Biochemist: This site mixes acids, lysine, arginine and small polar side chains within a few strands, helices and loops. Which spots call for charge, which for grease, and which for something small? The target is an SCP2 domain-containing protein from *Triparma laevis*, and the starting binder is an antibody Fv. Numbering runs sequentially along each chain.

Target: MAQQLTTEEIFQHIEETVKSTPGLKKKFPGILVLKVSDSESSLTIDVPKLTTSRTPHPKPNLTITLSSSILLKIFNGTLKPQAAFMKKLIKIEGRLGLAMKFQGIVGEVRKRLKSRL
Starting design: VH: DVQLQESGPSLVKPSQTLSLTCSVTGDSITSEPWSWIRKFPGNRLEYMGFVAIDGNSYYNPSLKSRISITRDTSKNQYYLDLNSVTTEDTATYYCANPPRDYWGQGTLVTVSA VL: DIVLTQSPATLSVTPGNSVSLSCRASQSINRGLHWYQQKSHESPRLLIKYASERASGIPSRFSGSGSGTDFTLSINSVETEDFGMYFCQQGYGNIRTFGGGTKLEIK

Structural biologist: One caution applies throughout: the structures and the effects on binding are all computed, and no experiment has checked them. In the starting model, heavy Glu32 forms a salt bridge with the target's Lys35, and light Arg96 forms one with the target's Glu40.

Biochemist: Start with light G32A in CDR-L1 plus light Y50T in CDR-L2. Gly32 has no steady target contact, while Tyr50 lies against the target's Arg54. True or false: the pair strengthens binding to the target.

Structural biologist: True, binding is predicted to improve, so both edits are carried forward. Light Thr50 hydrogen-bonds to the target's Ser53 and to the backbone of Arg54; light Ala32 only grazes Arg54. A small polar side chain probably suits this polar edge, though the edits were not separated.

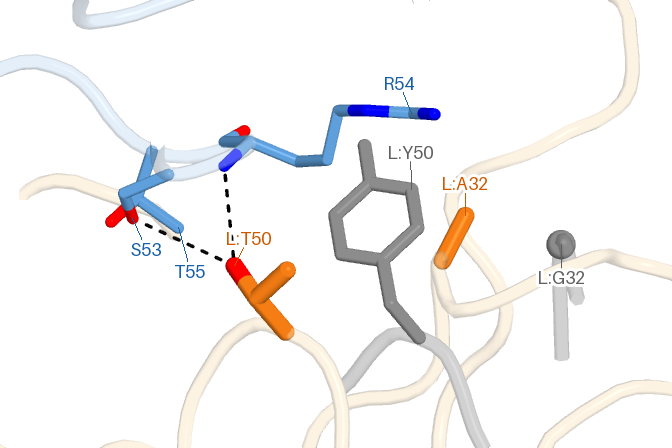
Light Y50T and G32A near the target's Ser53, Arg54 and Thr55, with old side chains in gray, new ones in orange and target residues in blue. The close-ups each come from a single predicted structure, whose polar contacts are dashed; the discussion ignores those that don't recur across predictions.

Biochemist: Next, heavy I53N in CDR-H2 with light R31G in CDR-L1. Heavy Ile53 packs against the target's Lys35, Ser37 and Thr65, and its backbone pairs with that of Ser37. Light Arg31 lightly touches the target's Glu15. Please excuse the basic question, but what do these edits do to affinity for the target?

Structural biologist: They are predicted to reduce it greatly, so neither is kept. The model gives no trustworthy placement for this mutant, so new contacts can't be read. Polar Asn may be a poor replacement for greasy Ile, but the loss of Arg31 could contribute.

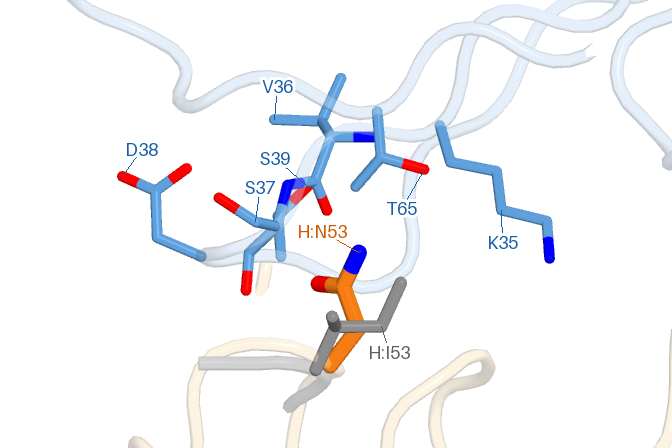
Heavy I53N, laid onto the earlier design's pose, near the target's Lys35, Ser37 and Thr65.

Biochemist: Then try a greasy replacement alone: heavy I53L. Will the target be bound less tightly after it?

Structural biologist: Yes, far less tightly, according to the predictions, and Ile53 stays. Heavy Leu53 keeps the backbone pairing and still packs on the target's Lys35 and Ser37, but loses Thr65. The pocket seems to be sensitive to side-chain shape as well as greasiness.

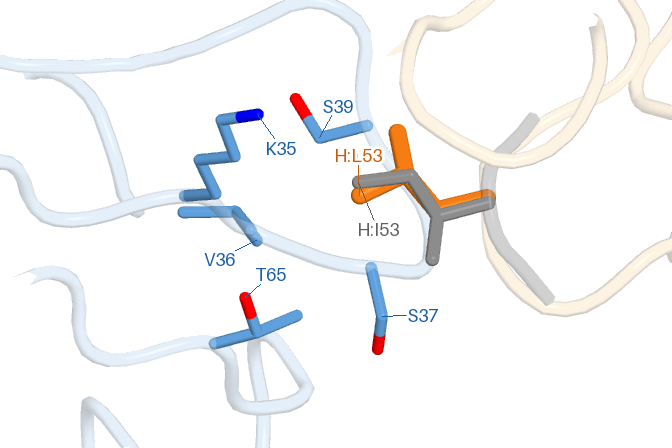
Heavy I53L near the target's Lys35, Ser37 and Thr65.

Biochemist: Light Asn30, in CDR-L1, makes only slight contact with the target's Gln12. True or false: light N30Y strengthens binding to the target.

Structural biologist: False; predicted binding is essentially unchanged, and Asn30 remains. Light Tyr30 hydrogen-bonds to the target's Glu9 and packs on Glu9 and Gln12. Meanwhile heavy Ile53 loses its packing on Thr65 and light Lys49 its packing on Thr55, which may offset the gain.

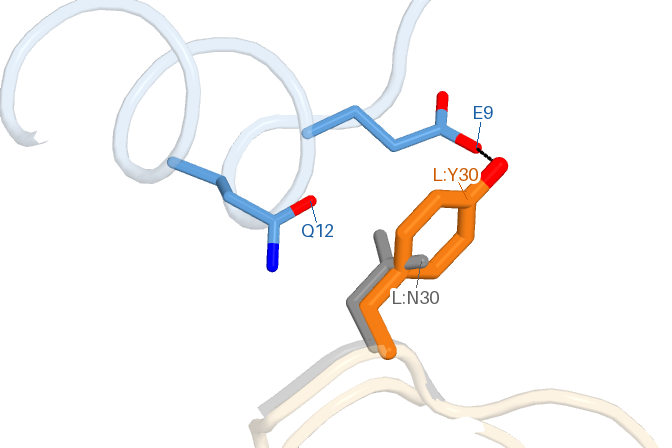
Light N30Y near the target's Glu9 and Gln12, with the old binder laid onto the new pose.

Biochemist: Now heavy P33A in CDR-H1 with light G91Y in CDR-L3. Heavy Pro33 packs on the target's Glu40; light Gly91 has no steady contact. What does this pair do to affinity?

Structural biologist: It is predicted to raise it, and both edits join the best design so far. Heavy Ala33 still packs on Glu40, while light Tyr91 covers the target's Glu8 and Arg54. Light Tyr92 also gains a hydrogen bond to Glu9. The added aromatic surface is a plausible reason, but the mutant doesn't isolate it from P33A.

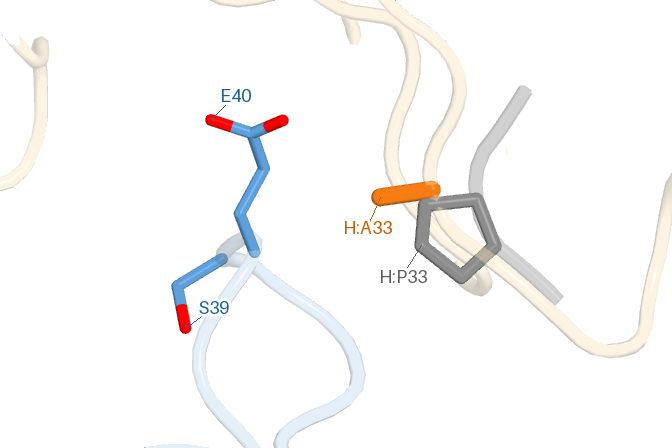
Heavy P33A near the target's Ser39 and Glu40.

Biochemist: Consider light I29L in CDR-L1 and light N94F in CDR-L3. Ile29 grazes the target's Gln12, and Asn94 grazes Asp38 and Ser39. Will the target be bound less tightly?

Structural biologist: Yes, much less tightly in the predictions, so both are dropped. Light Phe94 now packs on Asp38, while heavy Tyr47 and Phe50 lose their packing on Glu40. A bulky, greasy ring beside an acid may be a poor trade, although I29L can't be ruled out as a cause.

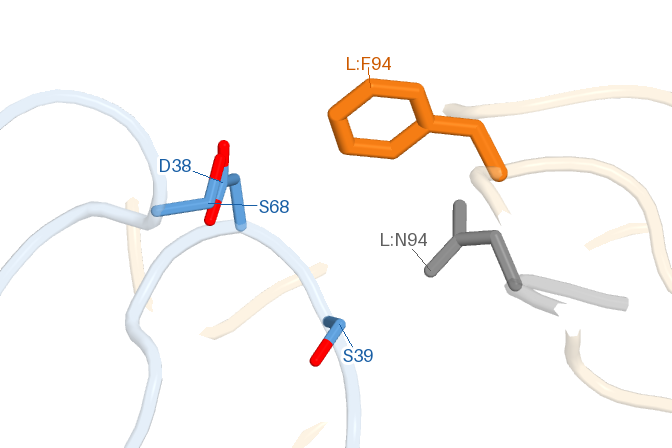
Light N94F near the target's Asp38, Ser39 and Ser68.

Biochemist: Light Arg96, in CDR-L3, forms the salt bridge with the target's Glu40. True or false: light R96E strengthens binding to the target.

Structural biologist: False; binding is predicted to get far weaker, and Arg96 is retained. The mutant has no reliable modelled pose. The likely reason is simple: the edit sets an acid facing an acid.

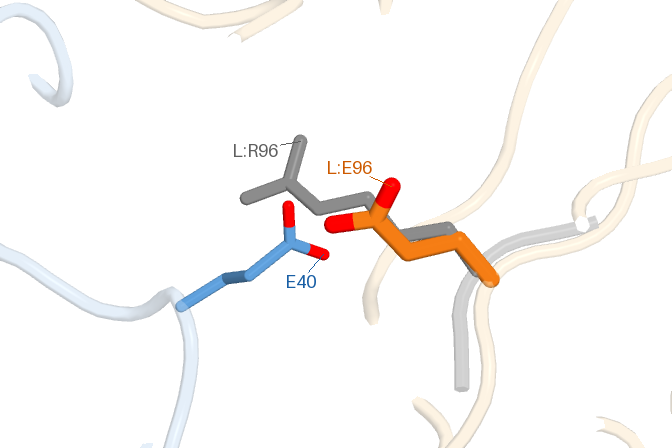
Light R96E, laid onto the earlier design's pose, near the target's Glu40.

Biochemist: Heavy Arg100, in CDR-H3, packs on the target's Pro56 but sits near Lys35, which has the same charge. What does heavy R100N, made with light I29F, do to affinity? Light Ile29 still only grazes Gln12.

Structural biologist: The predictions leave it about the same, so neither edit is adopted. Heavy Asn100 keeps the Pro56 contact, and light Phe29 still only grazes Gln12. Heavy Pro99 gains packing on Pro56 but loses its backbone hydrogen bond to Thr55. Relieving the like charges brings no visible net benefit here.

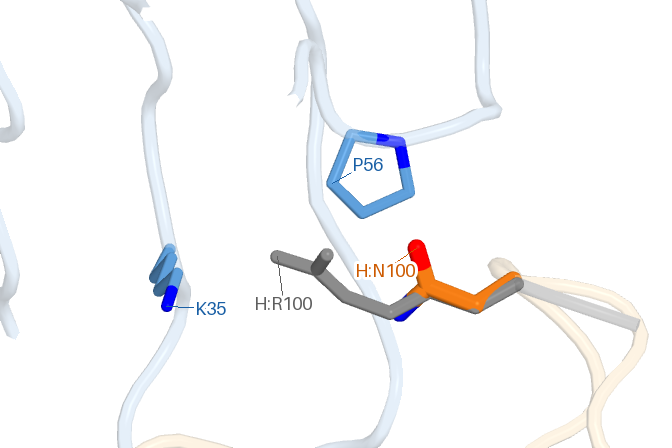
Heavy R100N near the target's Lys35 and Pro56.

Biochemist: Heavy Asp54, in CDR-H2, packs on the target's Ser37 and Asp38 and pairs with Ser37 through its backbone. Light Ala32 packs on Glu8. Will heavy D54N with light A32Q loosen binding?

Structural biologist: Yes, the target is predicted to be bound less tightly, and both edits are rejected. Both new residues keep the contacts of the old ones. Elsewhere, light Tyr92 loses its hydrogen bond to Glu9, and heavy Pro99 loses its bond to Thr55. Those losses may matter, but the contacts don't show which edit is responsible.

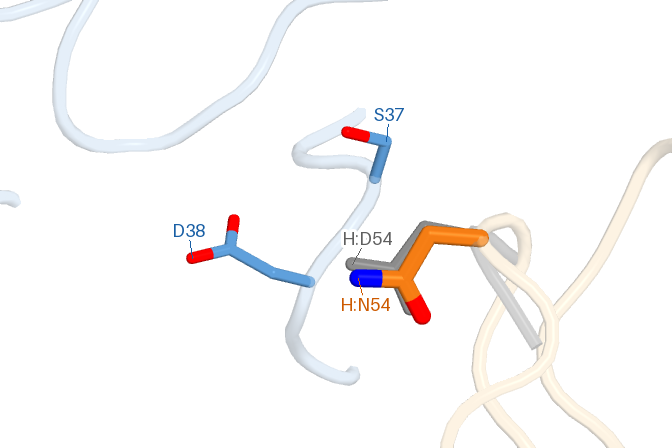
Heavy D54N near the target's Ser37 and Asp38.

Biochemist: Take heavy R100L with light Y91R. Arg100 packs on the target's Pro56, and Tyr91 packs on Glu8 and Arg54. True or false: the pair strengthens binding to the target.

Structural biologist: False; predicted binding is far weaker, so Arg100 and Tyr91 stay. Heavy Leu100 packs on Thr55 and Pro56, and light Arg91 gains a salt bridge with Glu40. That new charge pair may not repay the loss of Tyr91's aromatic contacts, but the two edits remain entangled.

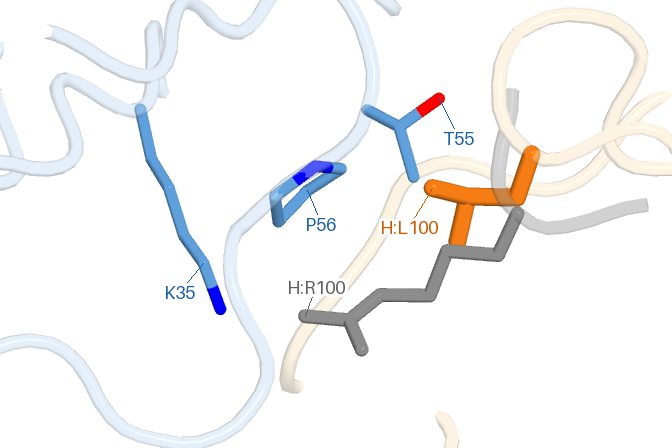
Heavy R100L near the target's Lys35, Thr55 and Pro56.

Biochemist: Back to light Arg96 and its salt bridge with the target's Glu40. What does the neutral edit, light R96N, do to affinity?

Structural biologist: It is predicted to reduce it greatly, and Arg96 stays again. No dependable pose emerges. Asn is polar but uncharged, so it can't replace the salt bridge, which is probably what costs it.

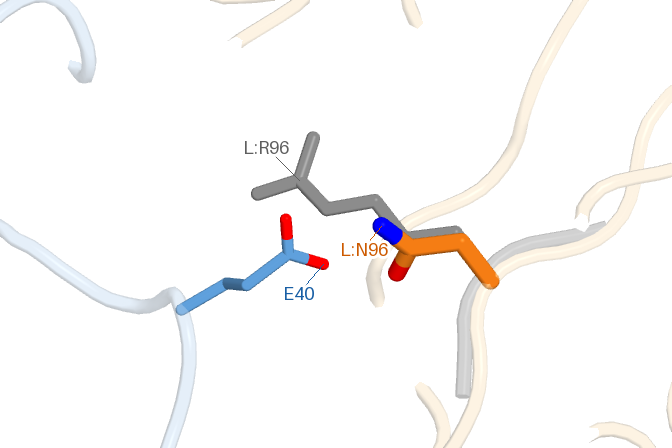
Light R96N, laid onto the earlier design's pose, near the target's Glu40.

Biochemist: Now heavy A33R with heavy I53S. Ala33 packs on the target's Glu40; Ile53 packs on Lys35, Ser37 and Thr65. Will the target be bound less tightly?

Structural biologist: Yes, far less tightly by prediction, and both edits are discarded. Neither new side chain can be placed with confidence. Ser offers much less greasy surface than Ile, and Arg is far bulkier than Ala; either change could be to blame.

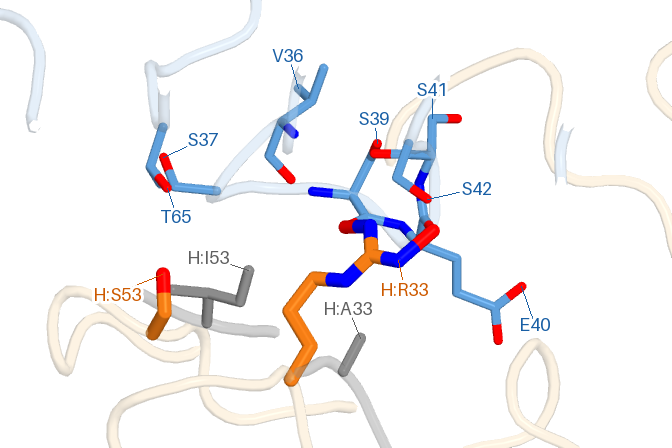
Heavy A33R and I53S near the target's Ser37, Glu40 and Thr65.

Biochemist: Two light-chain arginines next: T50R and Y92R. Thr50 now only brushes the target's Arg54, while Tyr92 packs on Glu8 and hydrogen-bonds to Glu9. True or false: they strengthen binding to the target.

Structural biologist: False; binding is predicted to get weaker, and neither is kept. Light Arg50 forms a salt bridge with Glu15 and light Arg92 one with Glu9. But Arg50 also sits near Arg54, a like charge, and Tyr92's packing on Glu8 is gone. Those costs may outweigh the new charge pairs.

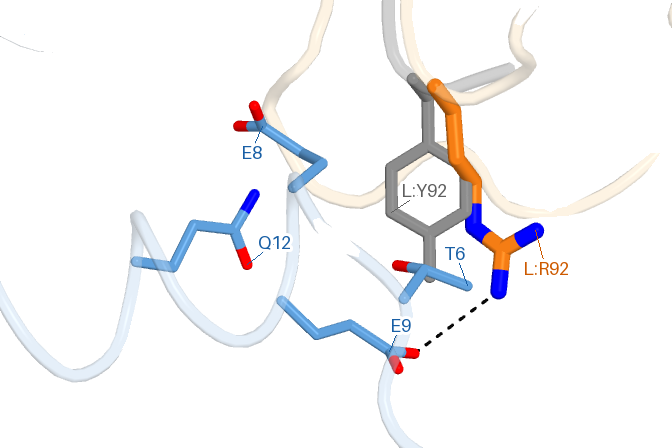
Light Y92R near the target's Glu8, Glu9 and Gln12.

Biochemist: Heavy Pro98, in CDR-H3, scarcely meets the target's Glu40. What does heavy P98L alone do to affinity?

Structural biologist: It is predicted to raise it, so Leu98 enters the best design so far. Leu98 itself touches Glu40 no more than Pro did. Heavy Ser35 gains a hydrogen bond to Glu40 and heavy Pro99 packs on Pro56, though Pro99 loses its bond to Thr55. The effect may be indirect, through the loop; the contacts don't settle it.

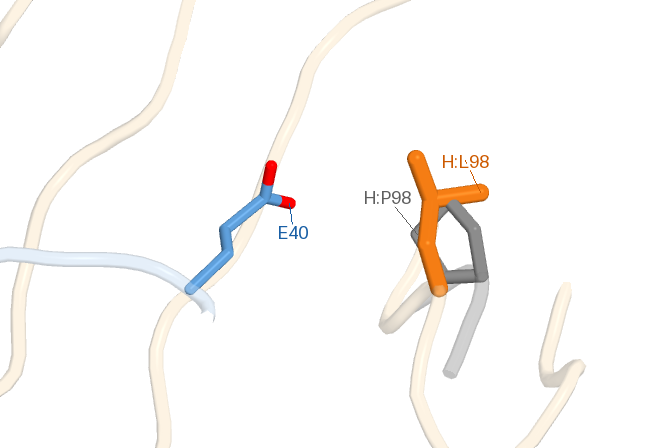
Heavy P98L near the target's Glu40.

Biochemist: Heavy Ser35, in CDR-H1, has that hydrogen bond to the target's Glu40. Will heavy S35T weaken binding?

Structural biologist: No, the target is predicted to be bound equally tightly, and Ser35 is left in place. Thr35 keeps the hydrogen bond, probably because it too carries a hydroxyl; its extra methyl brings no evident gain.

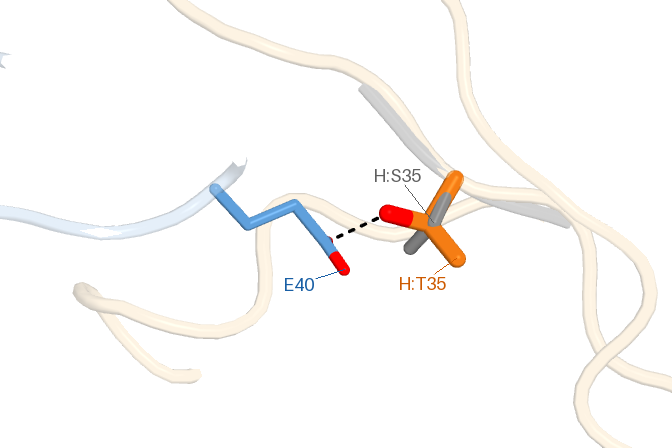
Heavy S35T near the target's Glu40.

Biochemist: Which design stands at the end?

Structural biologist: The one with light G32A and Y50T, heavy P33A and light G91Y, and heavy P98L. It is predicted to bind far better than the start.

Final design: VH: DVQLQESGPSLVKPSQTLSLTCSVTGDSITSEAWSWIRKFPGNRLEYMGFVAIDGNSYYNPSLKSRISITRDTSKNQYYLDLNSVTTEDTATYYCANLPRDYWGQGTLVTVSA VL: DIVLTQSPATLSVTPGNSVSLSCRASQSINRALHWYQQKSHESPRLLIKTASERASGIPSRFSGSGSGTDFTLSINSVETEDFGMYFCQQYYGNIRTFGGGTKLEIK

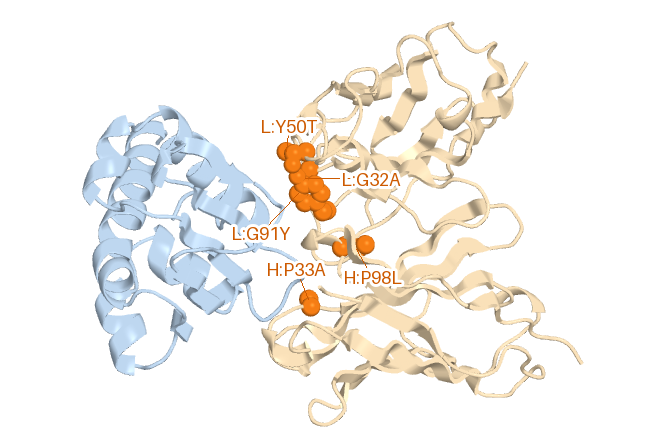
The whole final complex, with the target pale blue, the binder pale orange, and side chains that differ from the start shown as orange spheres.

Biochemist: So what does this target want from a binder?

Structural biologist: The predictions favor two firm anchors. Light position 96 wants Arg facing the target's Glu40: Glu and Asn each fail there on their own. Heavy position 53 wants Ile against Lys35, Ser37 and Thr65: Leu fails alone, and Asn and Ser fail in company.

Biochemist: And around those anchors?

Structural biologist: Keep heavy 33 small beside Glu40, and light 50 small and polar near Ser53 and Arg54. Aromatic Tyr at light 91 and 92 looks favorable over Glu8. These three lessons rest on paired edits, so hold them loosely. Leu at heavy 98 is favored on its own evidence, though its mechanism is unclear. Heavy 35 accepts Ser or Thr, and light 30 accepts Asn or Tyr.

Biochemist: What should a designer avoid?

Structural biologist: Avoid losing the positive charge opposite Glu40, or reshaping the side chain at heavy 53. Be wary, too, of adding arginines just because acids are nearby: in these predictions, new salt bridges come with weaker binding when they replace Tyr91 or Tyr92, although other edits were present each time.